Target, a ubiquitin-like domain-containing protein from Agaricineae: MPEITIQVVHGDDPFPDPSLSIESSSSVAELKEAIAAWWNIPTDEQLLVYYTQPLQDNNTLETYNIGNDSKVQLVMQIPGLIPIFFNNGSRKTPVRVRQKDTISQLKEYILQKEGTNPDTYTITYNSRSVNDYTTVRELGLKTYDNVYFSAK

Starting minibinder, 73 residues long: MSKREKLRKKILRLKKKIVKRHPEIKDKEQMLKDSDEYLKTRTEEQLQEFLFVLIEFLHIEGLMELYEEVENE

Predicted structure:
Amino acid sequence: MPEITIQVVHGDDPFPDPSLSIESSSSVAELKEAIAAWWNIPTDEQLLVYYTQPLQDNNTLETYNIGNDSKVQLVMQIPGLIPIFFNNGSRKTPVRVRQKDTISQLKEYILQKEGTNPDTYTITYNSRSVNDYTTVRELGLKTYDNVYFSAK
Amino acid sequence: MSKREKLRKKILRLKKKIVKRHPEIKDKEQMLKDSDEYLKTRTEEQLQEFLFVLIEFLHIEGLMELYEEVENE
Repeated sequence: MPEITIQVVHGDDPFPDPSLSIESSSSVAELKEAIAAWWNIPTDEQLLVYYTQPLQDNNTLETYNIGNDSKVQLVMQIPGLIPIFFNNGSRKTPVRVRQKDTISQLKEYILQKEGTNPDTYTITYNSRSVNDYTTVRELGLKTYDNVYFSAK
Repeated sequence: MSKREKLRKKILRLKKKIVKRHPEIKDKEQMLKDSDEYLKTRTEEQLQEFLFVLIEFLHIEGLMELYEEVENE
């Protein structure tokens, strides 16, 4: 069976090279095992999505028409992450954060995701400025909350 | 309409917009039908998570305007 090279796309995770080679007749379960071996992500923490369609373990990559240069989205199902939005008034950036993350760490995530220089803005939550050392827990951030930023 | 049903419909509207942008997808109607069958068995929490997965996909693809369109409909 021919081998294909796909791209495993992982949000703002620091994974270096998204390319993975696998046989086209492989099952989704086998792809998850390959991902586990390459990036040390347990298979039960993996959700794979192709063009918005969740991939079922027992189906083959061919069933989904996944071939060379296909982008398969990996979502890591890690307990305790809180999905929020970083909002500049015109654009929302989705970010998953931990309760212990600081505003400084959130700014670092945004820098990695969008390239926005953290020195150019201040962050507000509930209409109040928040310093860089405040944690997500201290702010009481909840799922889908917006954390706004304003240019200095 | 329940919060779960509103969420499922929002996800489907977003998927339709995404599929429309990708002419390489063959049988688009079947893909959307299979997607809806999957969504019908999800809890509200699972649907909230999946919507965020789609929002992340849109951000990666540079298509966040599609999410804004759905939010404004």

The site is built mostly from the target's strands and loops. It runs from a loop bearing Y51, T52 and P54, across Q73 and V75, to a largely hydrophobic patch of P83, F85, P94 and Y144, beside the charged R96. The binder lays helix 3 across this surface, with support from its other three helices and a loop.

All the binding outcomes and structures described here come from a model, and none has been measured. Each variant is compared with the baseline, the best design so far. Substitutions are always in the binder.

Q: What does E56G, in helix 3, do?

A: It brings a large predicted loss. E56 lies against target P94 and forms a salt bridge with target R96, whereas the glycine variant cannot be placed reliably. Glycine removes the side chain and tends to loosen helices, and either effect could contribute.

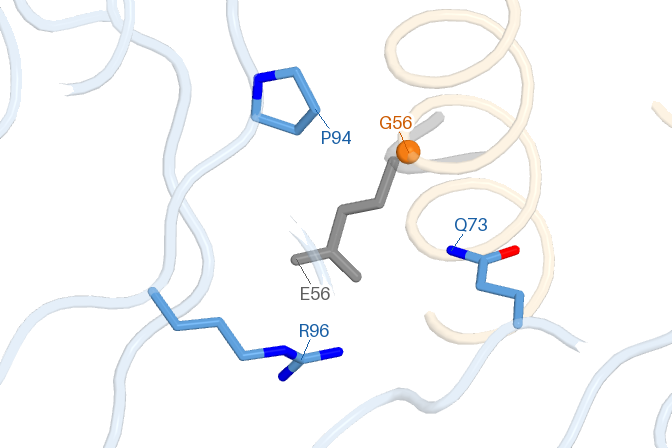
E56G, with the old side chain in gray, the new residue in orange and target Q73, P94 and R96 in blue. Throughout, dashed lines are the polar contacts of just the one model drawn; the discussion ignores those that don't recur across predictions.

Q: How does I25L+V53W, in the loop and helix 3, fare?

A: The variant ranks lower. L25 still touches target Y51, and W53 spreads beyond target V75 to V49 and T52. However, binder H22 loses its contact with target Y51 and binder E24 its hydrogen bond there, so the bulky ring may disturb the neighboring fit.

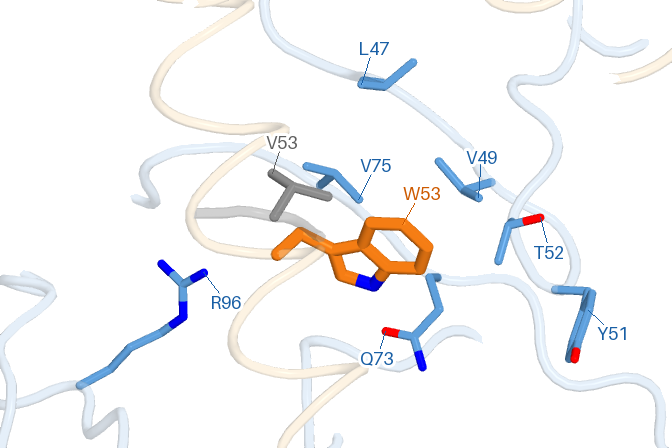
V53W among target V49, T52, Q73 and V75.

Q: What comes of E24Q+E56K+I60V+Y67F, spread from the loop to helix 4?

A: It underperforms badly in silico, leaving no dependable binding geometry. Lysine puts a positive charge where E56 pairs with target R96, making repulsion plausible, but the four substitutions cannot be separated.

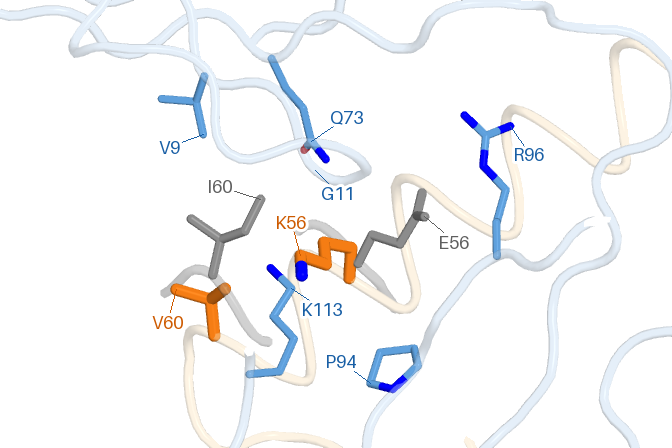
E56K and I60V with target V9, G11, P94 and R96.

Q: What about I25W+L51I+F52W+M64I, which exchanges four hydrophobic side chains?

A: The set is predicted to diminish binding sharply, and its placement is uncertain. In the baseline, F52 nestles among target P83, F85, P94 and Y144. Reshaping several packed side chains at once may spoil the fit, though none can be singled out.

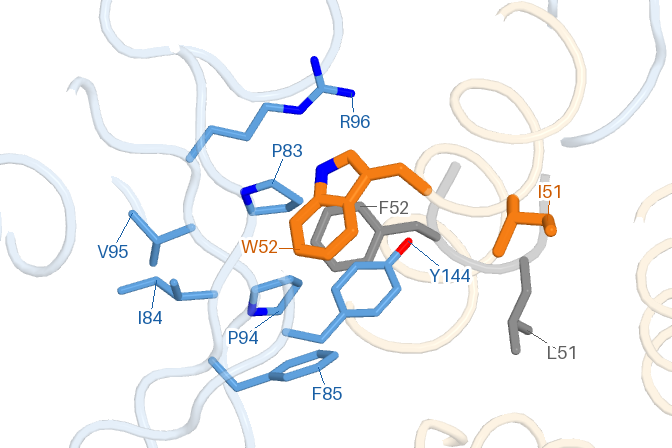
F52W and L51I beside target P83, F85, P94 and Y144.

Q: What is the effect of E49Y, early in helix 3?

A: It gives a predicted gain and becomes the baseline. The glutamate hydrogen-bonds to target Q77 and pairs with target R96. Tyrosine instead rests against that arginine and hydrogen-bonds to it, while its backbone bonds to target Y144. A ring with a polar tip seems to suit this spot better than a charge.

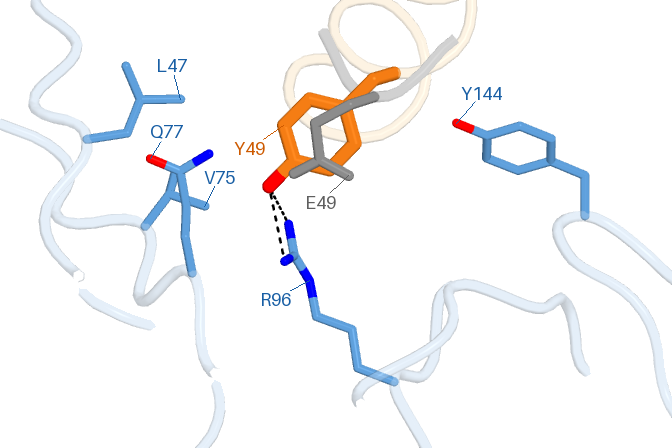
E49Y near target Q77, R96 and Y144.

Q: What happens with H59S, late in helix 3?

A: This variant ranks far lower. Histidine reaches target T93, P94 and K113, while the short serine retains only the proline. The lost packing probably accounts for the drop in this setting.

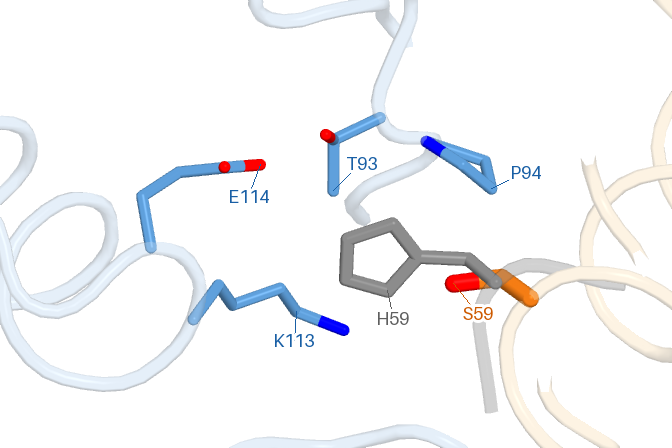
H59S alongside target T93, P94 and K113.

Q: How does K15Q+V53A+H59S+I60R, in helices 1 and 3, compare?

A: It yields a large predicted gain, and all four substitutions carry forward. The binder shifts position, and R60 forms a salt bridge with target D17 that isoleucine cannot offer. A53 trades contact with target V75 for a backbone hydrogen bond to target Q73, while Q15 preserves the bond to target T52's backbone. Credit cannot be divided, but H59S shows that a substitution costly alone can belong to a favorable combination.

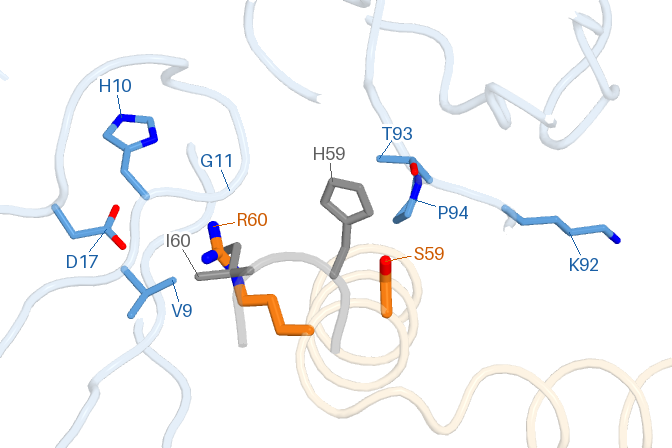
I60R and H59S with target V9, D17 and P94.

Q: Where does A53N, in the middle of helix 3, rank?

A: Far lower. Asparagine touches target V75 but gives up alanine's backbone hydrogen bond to target Q73. A larger, polar group is probably hard to accommodate against this hydrophobic stretch of strand.

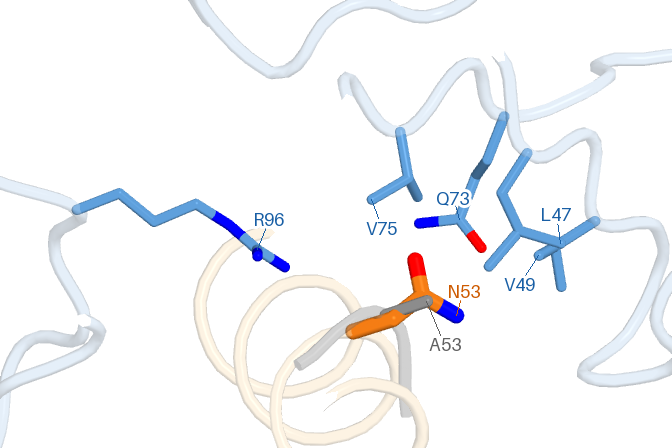
A53N facing target V49, Q73 and V75.

Q: What follows from E24Y+L51N, in the loop and helix 3?

A: The pair is predicted to bind much more weakly. Y24 loses glutamate's hold on target Y51 and finds no lasting partner. N51 replaces leucine's packing against target Y144 with a hydrogen bond, which may not repay the cost of pulling an amide out of water.

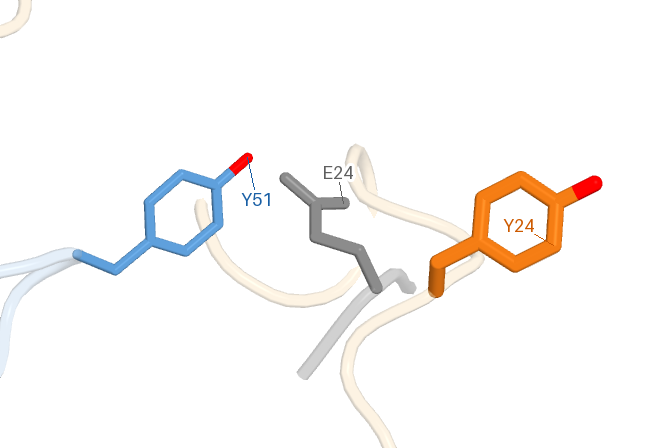
E24Y with target Y51.

Q: What does F52W do alone?

A: The ranking is essentially unchanged, so the baseline stays. Tryptophan keeps phenylalanine's neighbors and adds target Y144, while binder R60 loses its salt bridge. The pocket appears to accept a larger ring without rewarding it.

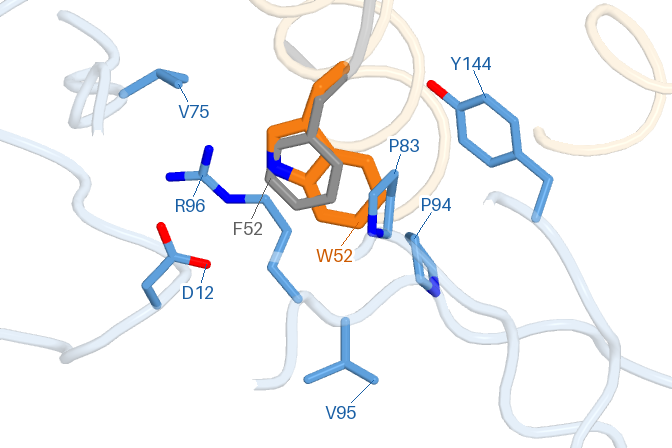
F52W amid target V75, P83, P94, R96 and Y144.

Q: And the loop substitution E24Q alone?

A: The predicted loss is large. Like glutamate, glutamine touches and hydrogen-bonds to target Y51, so the local contacts do not explain it. The missing charge or small rearrangements elsewhere may matter.

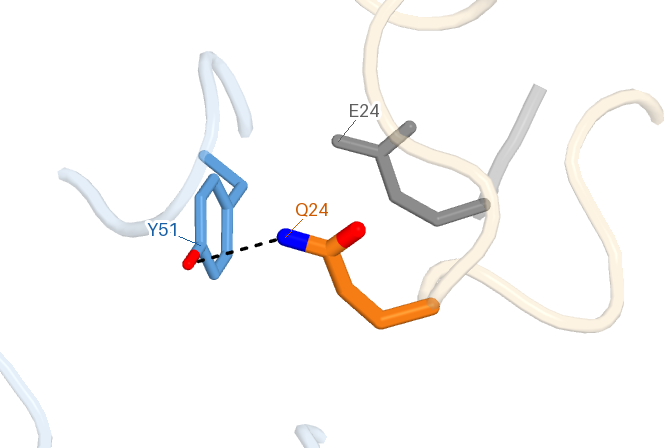
E24Q next to target Y51.

Q: How does Q48R+F50Y, both in helix 3, perform?

A: It underperforms by a wide margin in silico. R48 engages target Y144, which glutamine only grazes. Y50 stays against target L47 and V49 but exchanges packing on target P54 for a hydrogen bond to target T52's backbone. The hydroxyl may fit this nonpolar patch poorly, although either substitution could be responsible.

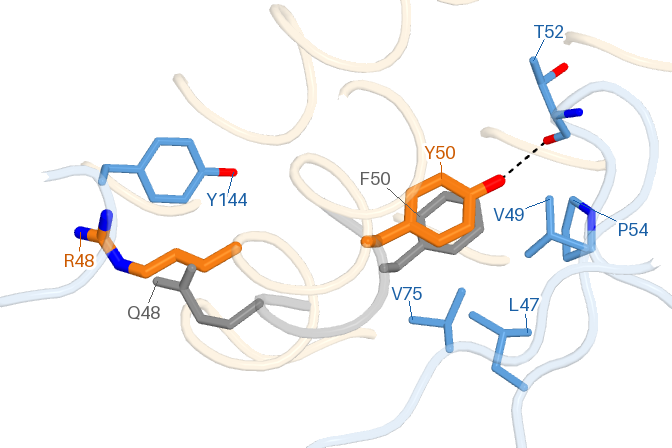
F50Y and Q48R with target L47, V49, T52, P54 and Y144.

Q: What results from F50R+E68D, in helices 3 and 4?

A: Predicted binding falls steeply, and no trustworthy arrangement emerges. Arginine brings charge to where F50 covers target L47, V49 and P54, a likely penalty. Aspartate also shortens the side chain that pairs with target K92.

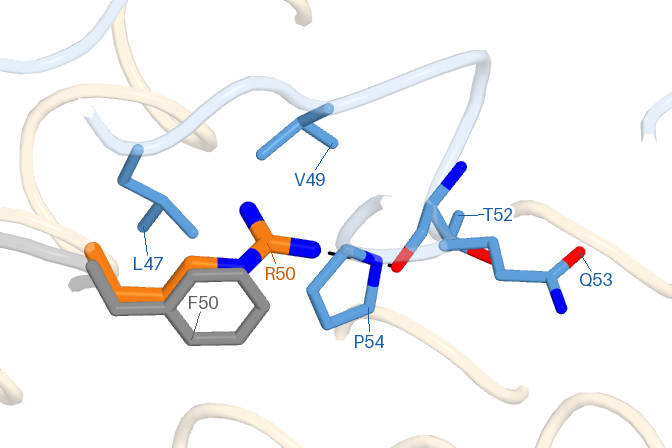
F50R by target L47, V49 and P54.

Q: What is the outcome of M31E+F52Y+E56F+E68D, across helices 2 to 4?

A: It ranks about level and is not adopted. E31 adds hydrogen bonds to target T52, Y52 keeps most of phenylalanine's packing, and F56 reaches target V9 and H10, while binder A53 loses its backbone bond. Gains and losses may cancel. D68 still pairs with target K92, pointing to F50R as the previous variant's likelier problem.

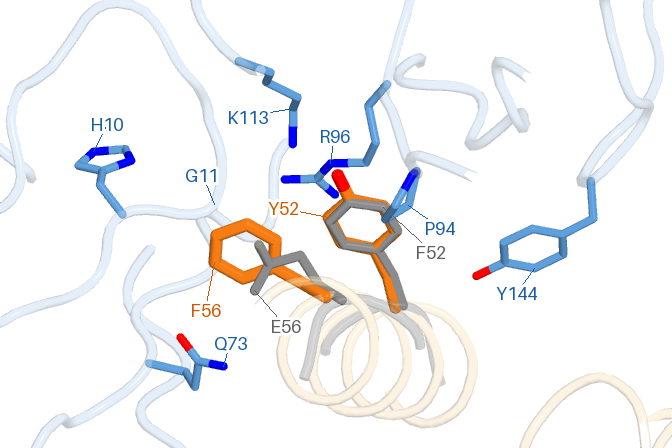
F52Y and E56F near target H10, G11, Q73, P94 and R96.

Q: Where does L7K+E24D+Y49Q+L51I, running from helix 1 to helix 3, land?

A: It ranks much lower. Position 7 has no stable contact before or after. The shorter D24 lets go of target Y51, Q49 loses target I78, and I51 no longer holds target Y144. Any of these losses could contribute.

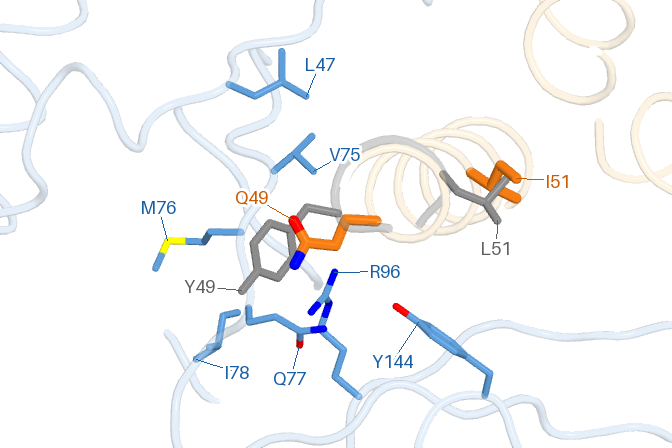
Y49Q and L51I with target Q77, I78 and Y144.

Q: What does H22I+E56N, in the loop and helix 3, bring?

A: It is predicted to boost binding and becomes the baseline. I22 takes over histidine's contact with target Y51, though binder E24 loses its hydrogen bond there. N56 leaves target G11 and P94 and settles against target Q73, keeping that hydrogen bond. In the shifted binder, E56 already lacks its original salt bridge, which may make its charge dispensable.

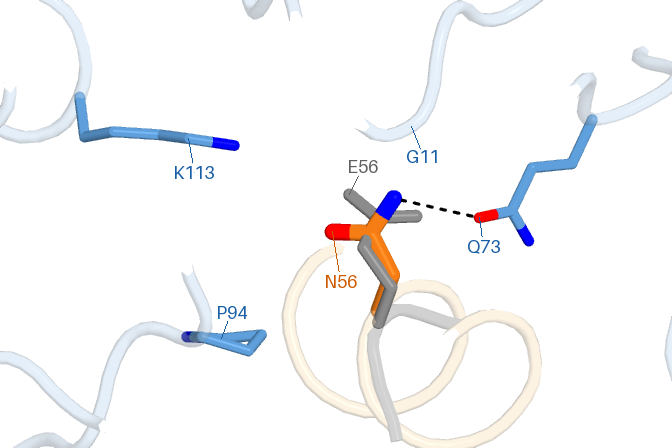
E56N beside target G11, Q73 and P94.

Q: How does Y49Q+E68A, in helices 3 and 4, turn out?

A: It is predicted to bind more weakly. Q49 hydrogen-bonds to target Q77 but loses tyrosine's packing and hydrogen bond with target I78. Alanine also removes the salt bridge to target K92, so both substitutions plausibly play a part.

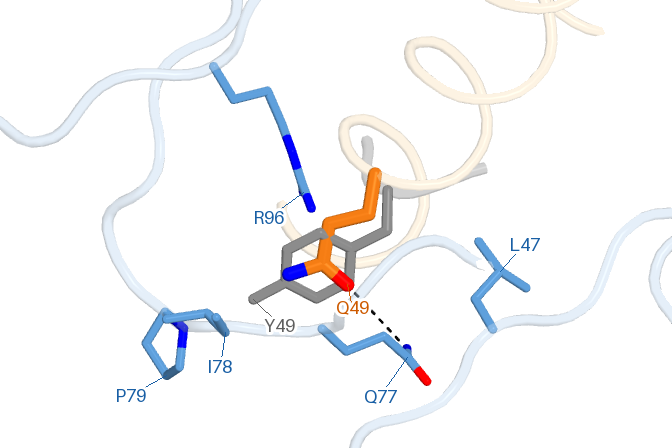
Y49Q near target Q77, I78 and P79.

The best design overall carries K15Q+H22I+E49Y+V53A+E56N+H59S+I60R. It far outperforms the start in silico, and its interface is predicted with confidence.

Final sequence: MSKREKLRKKILRLQKKIVKRIPEIKDKEQMLKDSDEYLKTRTEEQLQYFLFALINFLSREGLMELYEEVENE

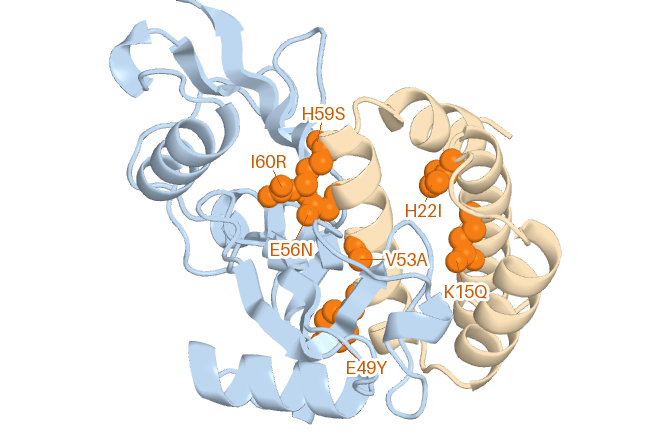
The final complex, with the target in pale blue, the binder in pale orange and side chains that differ from the start as orange spheres.

Against this target, the predictions favor an interface carried by aromatic residues on helix 3. F50 covers target L47, V49 and P54, while Y49 offers both a ring and a hydrogen bond to the target's Q77 and I78 loop. Position 52 sits among target V75, P83, P94 and R96, where phenylalanine suffices and other rings appear tolerable. Beside it, the best design keeps a small alanine at 53, its backbone bonded to target Q73.

Around this core, the favored polar side chains each have a partner: Q15 with target T52, N56 with target Q73, R60 with target D17, and an acid at 68 with target K92. Hydrophobic I22 and F57 meet target Y51. Glutamate at 24 is worth keeping, though its contacts do not fully explain why.

The predictions argue against glycine at 56, asparagine at 53 and glutamine at 24. Less directly, combined substitutions caution against a bulky ring at 53, charge or added polarity at 50, lysine at 56, and replacing Y49 or L51. Serine at 59 is favored only as part of a combination, so such preferences need rechecking whenever the binder shifts on the target.